# Exploring a minibinder for Si:ch211-66k16.27

The target is Si:ch211-66k16.27 from Otomorpha.

Target sequence: ATFSLREKAQFVDKNYAALIQKVSSVMAIADELKNKGMIHEEKYSEIRAEQTNQGKMRMLFEALNSGGDRVKNDFYYALRDHEPYLFKDLGT

Starting binder: LTERRLDRIFRDLRRAVDFDEDGRGFVRDALRFLKRRVRRNGPDSEDDRRVARLWLRSFIDDDDLYRRFARAV

Structure prediction before any mutation:
Amino acid sequence: ATFSLREKAQFVDKNYAALIQKVSSVMAIADELKNKGMIHEEKYSEIRAEQTNQGKMRMLFEALNSGGDRVKNDFYYALRDHEPYLFKDLGT
Amino acid sequence: LTERRLDRIFRDLRRAVDFDEDGRGFVRDALRFLKRRVRRNGPDSEDDRRVARLWLRSFIDDDDLYRRFARAV
């Protein structure tokens, strides 16, 4: 088996607009990233404070861009776990 | 879940998955993070087991391989 951060990060970047519009499980994903130490507590609080899924997802994307390929890789797998149908649709 | 057990799991991980240099650095940092948690929380933290499994999920794409590693946690 082969591991590549770049491929997962590219998937996430390619699908920016769709993820903003369609992800609903933003807080479950953010919880996982926070628990892994991949996003800081202050950013997590900012995400939680947003009132819409789109707002939350925009804020989460700021954290993804700041954290780079490692954080995007972990977002990729959290997305697969929490949004499996969206994940499958984006991958086709 | 102990530091010694984490060392074994991650050694087996590095043997089972072909990581490039960036991936090896990421794996090393994840192990360091998990060891800090285990040192702080002791061997009986179910939260630490859950976090370890989240990390394994991030490194192992294949479901059958993931399940084998997750069981070792």

Every structure and binding effect described here is computed rather than measured.

## Variant 1

Were the binder to carry p.Asp29Tyr + p.Phe59Leu, how would it fare relative to the template, meaning the best design so far?

Likely far worse, so the starting design stays. Binder Asp29 in helix 2 forms a salt bridge with target Arg70, and Phe59 in helix 3 rests against target Phe3. The variant cannot be placed reliably, leaving the cause unclear.

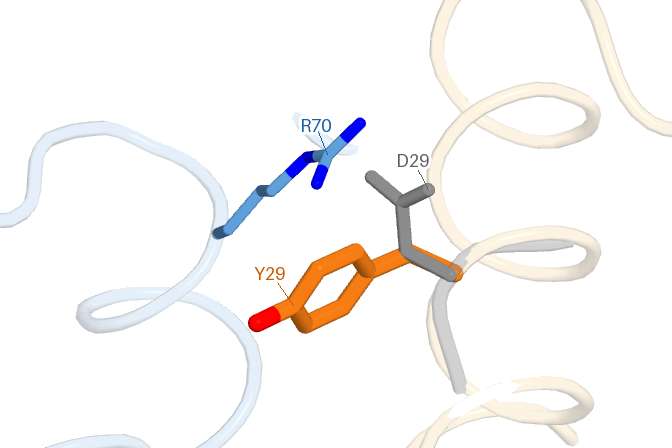
Binder p.Asp29Tyr near target Arg70, overlaid on the template's pose, with the old side chain gray, the new one orange and the target blue. Each close-up shows one of several predicted models, with close polar atoms joined by dashes; some don't hold up in repeat predictions, and the text doesn't count them.

## Variant 2

After p.Gly23Gln + p.Gly25Glu, does the binder hold the target more or less avidly?

Much less avidly, by prediction. These helix 2 glycines only graze target Phe3 and Arg70, respectively. No dependable binding arrangement emerges, perhaps because one of the added side chains lacks room.

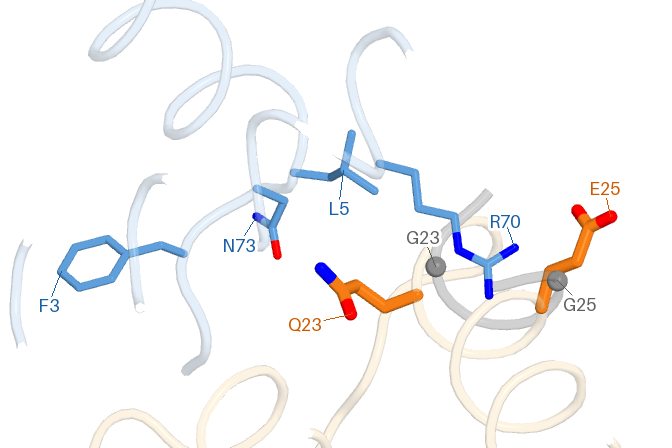
Binder p.Gly23Gln + p.Gly25Glu with target Phe3, Leu5, Arg70 and Asn73.

## Variant 3

Does p.Val17Gln + p.Phe26Tyr leave binding increased, decreased or unchanged?

Predicted binding is increased, and this becomes the template. In helix 2, Tyr26 keeps phenylalanine's packing against target Leu5, Met38 and Arg70 and adds a hydrogen bond to target Asp74. Loop residue 17 loosens its contact with target Phe3, while binder Asp20 gains a backbone hydrogen bond there.

Binder Arg57 also gains a salt bridge to target Asp81, though binder Asp18 releases target Ala1 and binder Val51 leaves target Asn35 and Lys36. The new hydroxyl plausibly helps, but neither replacement is tested alone.

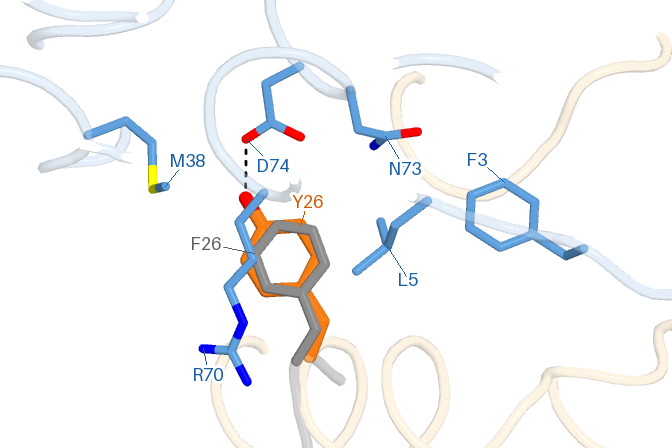
Binder p.Phe26Tyr with target Leu5, Met38, Arg70 and Asp74.

## Variant 4

Does p.Tyr26Trp + p.Phe59Ile give the target a stronger partner than the template?

No, a far weaker one is predicted, with no trustworthy placement. Tryptophan is bulkier than Tyr26 and lacks its hydroxyl for bonding to target Asp74. That may matter, although the ring facing target Phe3 disappears from binder position 59 too.

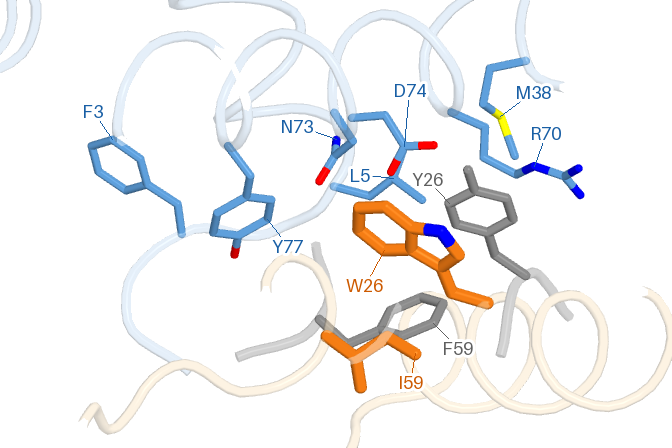
Binder p.Tyr26Trp + p.Phe59Ile with target Phe3, Leu5, Met38 and Asp74.

## Variant 5

How would a binder carrying p.Phe19Glu + p.Arg57Met compare with the template?

Likely far worse, and its position on the target is uncertain. Loop residue Phe19 lies against target Phe3, while Arg57 in helix 3 pairs with target Asp81 despite the nearby positive charge of target Arg80. Putting a charge in the aromatic contact or removing the salt bridge could each be costly.

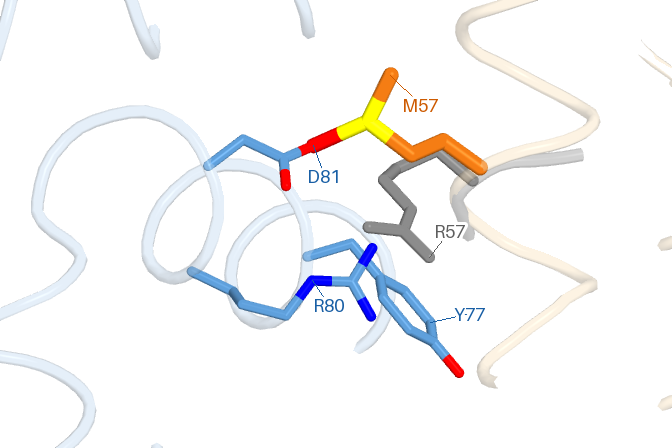
Binder p.Arg57Met with target Tyr77, Arg80 and Asp81.

## Variant 6

Is binding more or less avid after p.Trp55Asp + p.Arg57Asp?

Far less avid, the prediction suggests, and no clear complex emerges. In helix 3, Trp55 covers target Lys36 and Met38, a surface that aspartate is probably too small and polar to match. Binder Asp57 may also repel target Asp81, which arginine attracts.

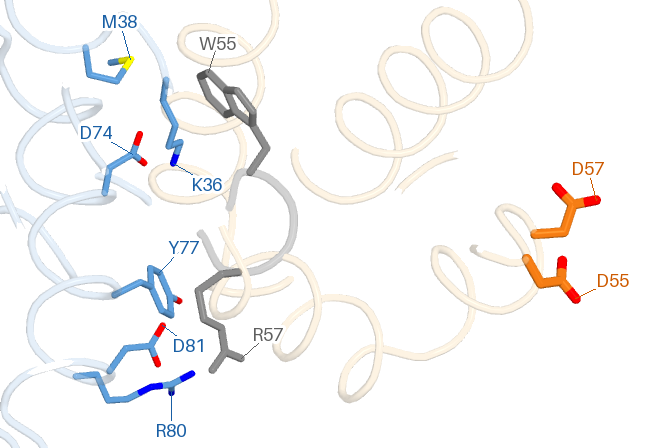
Binder p.Trp55Asp + p.Arg57Asp overlaid on the template's pose, with target Lys36, Met38, Arg80 and Asp81.

## Variant 7

With p.Leu54Asn + p.Trp55Arg, is binding increased, decreased or unchanged?

Greatly decreased, as modelled. These helix 3 positions trade packing against target Glu32, Lys36 and Met38 for backbone-mediated hydrogen bonds with that lysine. Binder Asp61 switches its salt bridge from target Arg80 to Lys8. The polar links seem a poor substitute for nonpolar contact.

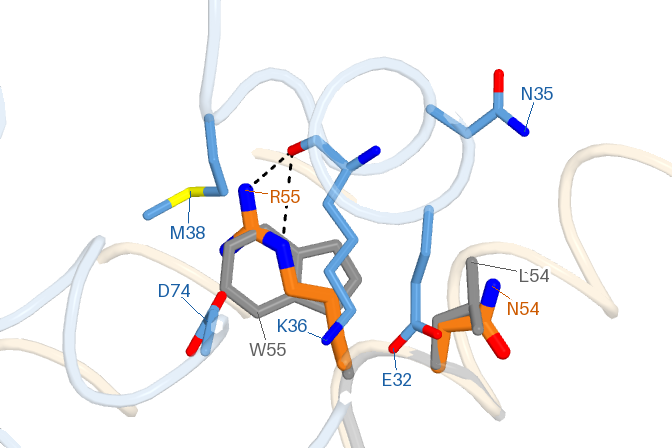
Binder p.Leu54Asn + p.Trp55Arg with target Glu32, Lys36 and Met38.

## Variant 8

Could p.Phe33Tyr + p.Asp63Leu make a stronger partner for the target?

No, a weaker one is expected. Phe33 in helix 2 leans on target Lys36, whereas tyrosine only skims that region. In helix 4, leucine cannot keep Asp63's salt bridge to target Arg80. New contacts from binder Asp61 to target Lys8 and Tyr77 apparently fail to compensate.

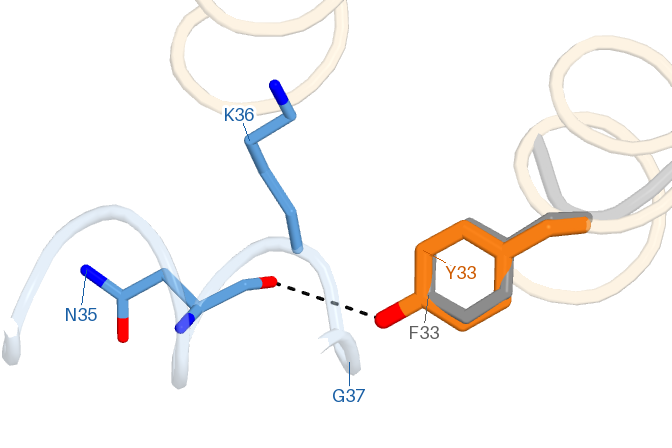
Binder p.Phe33Tyr with target Asn35, Lys36 and Gly37.

## Variant 9

Were the binder to carry p.Asp18Pro + p.Leu54Gln, how would it fare?

Likely worse than the template. In the loop, Pro18 preserves the backbone hydrogen bond to target Phe3 but loses packing with target Thr2. Binder Gln54 keeps target Glu32 but gives up Lys36, and binder Ser58 loses its hydrogen bond to target Asp74. Reduced packing may explain the decline.

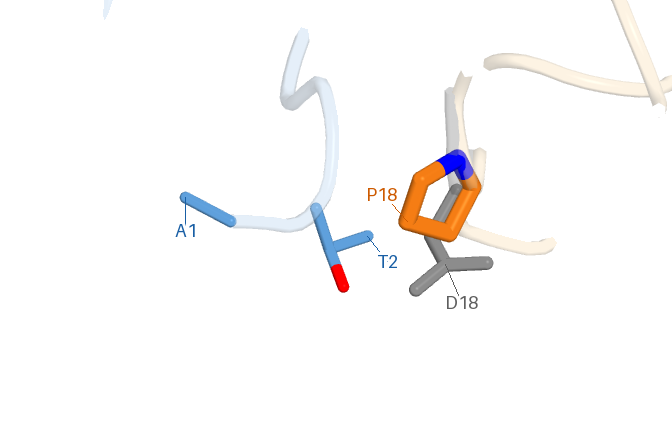
Binder p.Asp18Pro with target Ala1 and Thr2.

## Variant 10

After p.Gly25Asp + p.Tyr26His, does the binder bind more or less avidly?

More avidly, by prediction, making this the new template. Binder His26 still meets target Leu5, Met38 and Arg70, and its polar ring also hydrogen-bonds to target Asp74. Binder Asp25 makes no lasting contact, where glycine brushes target Arg70.

The contacts do not explain the gain: binder Ser58 loses its bond to target Asp74, binder Phe59 eases off target Phe3, and binder Asp22 approaches the like charge of target Asp69.

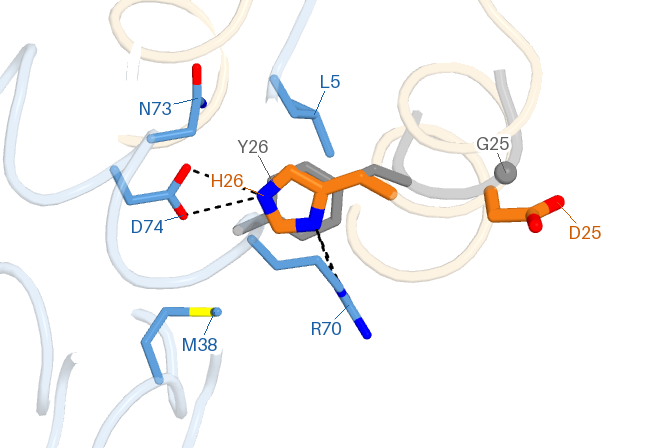
Binder p.Gly25Asp + p.Tyr26His with target Leu5, Met38, Arg70 and Asp74.

## Variant 11

Does p.His26Tyr + p.Phe59Leu increase binding, decrease it or leave it unchanged?

Predicted binding is essentially unchanged, so the template stays. Either ring at binder position 26 hydrogen-bonds to target Asp74, and either residue at 59 scarcely reaches target Phe3, which may explain the tie. Packing with target Gly37 lapses, as does position 26's contact with target Met38, and binder Asp61 exchanges target Arg80 for Lys8.

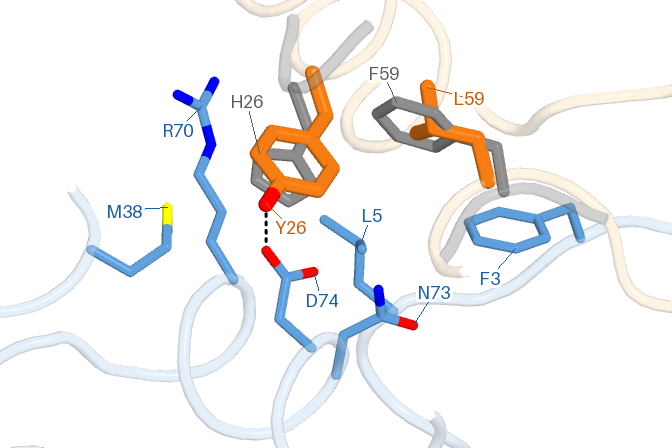
Binder p.His26Tyr + p.Phe59Leu with target Phe3, Leu5, Arg70 and Asp74.

## Variant 12

Does the target get a stronger partner from p.Asp29Lys + p.Phe59Val?

No, a roughly equivalent one is predicted, and the template is kept. Binder Lys29 lies against target Arg70, replacing a salt bridge with neighbouring positive charges, while Val59 remains marginal to target Phe3. Binder Asp61 leaves target Arg80 for Phe3. New contacts from binder Ser58 to target Asp74 and Tyr77 may offset the losses.

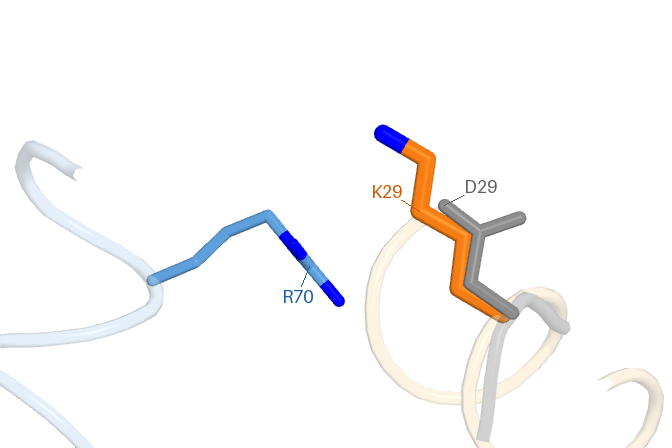
Binder p.Asp29Lys with target Arg70.

## Variant 13

How would the binder fare against the target with p.Leu54Glu + p.Asp61His?

Likely far worse than the template, with no settled binding position. Glutamate puts a negative charge where Leu54 meets target Glu32 and Lys36. Histidine removes the loop carboxylate at 61, a residue that bonds to target Tyr77 and Arg80. Either change could be responsible.

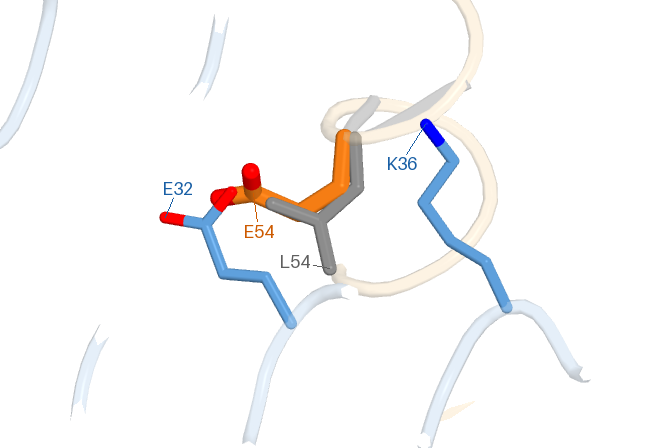
Binder p.Leu54Glu overlaid on the template's pose, with target Glu32 and Lys36.

## Variant 14

Is the target bound more or less avidly after p.Phe59Met + p.Ile60Leu?

Much less avidly, as computed. Phe59 and the adjoining loop residue Ile60 lightly touch target Phe3, with Ile60 also near target Tyr77 and Arg80. Neither replacement keeps a steady contact. Binder His26 loses target Met38 and binder Asp61 loses its backbone hydrogen bond with target Arg80, suggesting a wider shift in fit.

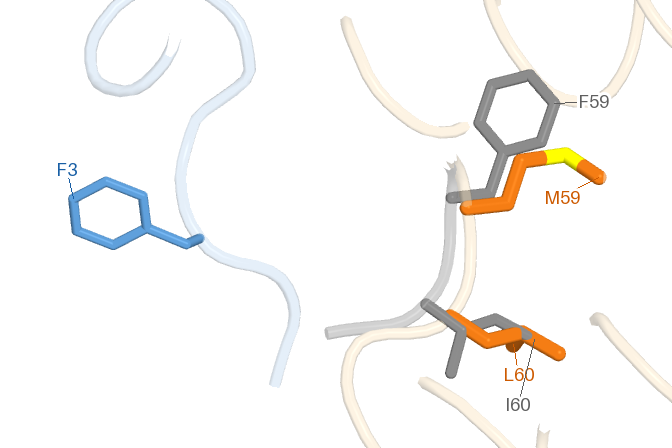
Binder p.Phe59Met + p.Ile60Leu with target Phe3.

## Variant 15

Is binding increased, decreased or unchanged by p.Arg37Leu + p.Phe59Leu?

Sharply decreased in the prediction, which yields no reliable complex. Arg37 in helix 2 hardly reaches target Asn35, and binder Phe59 only grazes target Phe3, so the contacts offer little explanation. Leucine at 59 is tolerated in variant 11, which casts suspicion on position 37 or on the combination.

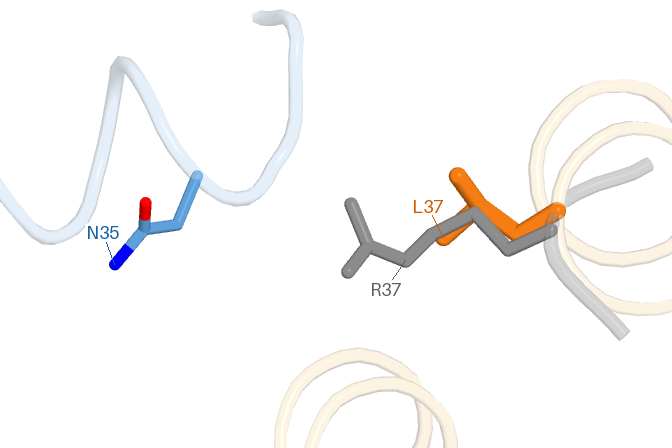
Binder p.Arg37Leu with target Asn35.

## Variant 16

Would p.His26Tyr + p.Asp29Tyr give the target a stronger partner than the template?

Yes, a stronger one is predicted, and both replacements are kept. Binder Tyr26 maintains the hydrogen bond to target Asp74 but leaves target Met38, which binder Tyr29 now covers at the cost of the salt bridge to target Arg70. Binder Phe59 settles back against target Phe3, and binder Asp22 is no longer close to target Asp69.

An aromatic ring plausibly suits the nonpolar methionine. Yet p.Asp29Tyr also appears in the unsuccessful variant 1, so the accompanying residues seem to matter.

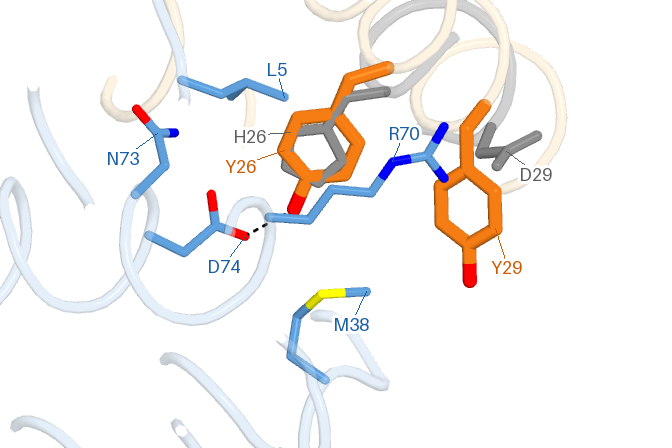
Binder p.His26Tyr + p.Asp29Tyr with target Leu5, Met38, Arg70 and Asp74.

## What does this target want from a binder?

Variant 16 is the best design, predicted to bind far better than the start. It carries p.Val17Gln + p.Gly25Asp + p.Phe26Tyr + p.Asp29Tyr.

Final sequence: LTERRLDRIFRDLRRAQDFDEDGRDYVRYALRFLKRRVRRNGPDSEDDRRVARLWLRSFIDDDDLYRRFARAV

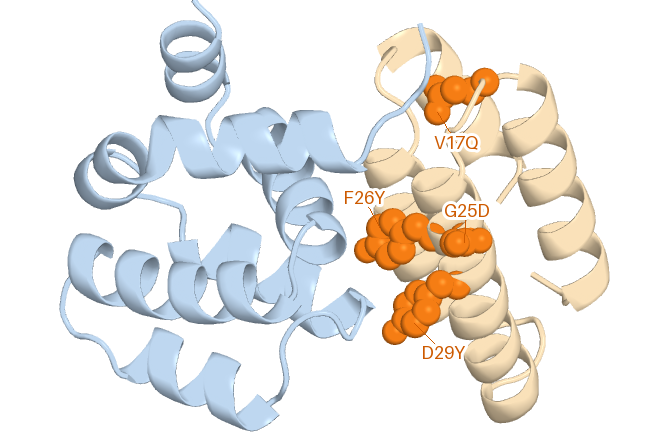
The final complex, with the target pale blue, the binder pale orange and side chains that differ from the start as orange spheres.

The predictions favor a ring at binder position 26 that both packs against target Leu5 and Arg70 and hydrogen-bonds to target Asp74, as tyrosine and histidine do. Around it, they favor aromatic or nonpolar side chains: binder Tyr29, Phe33, Leu54 and Trp55 cover the target patch from Glu32 to Met38. Target Phe3 is held by binder Gln17, Phe19 and Phe59 and by the backbones of binder Asp18 and Asp20. Charges are matched, with binder Arg57 facing target Asp81 and binder Asp61 and Asp63 facing target Arg80, while the small, polar binder Ser58 hydrogen-bonds to target Lys36 and Asn73.

The predictions disfavor variants with polar or charged replacements at binder positions 19, 54 or 55, and those that remove the original charges at 57, 61 or 63. The salt bridge from position 29 appears dispensable, and no variant replacing Phe59 improves on its template. Because the replacements all come in pairs, these preferences for individual positions remain inferences.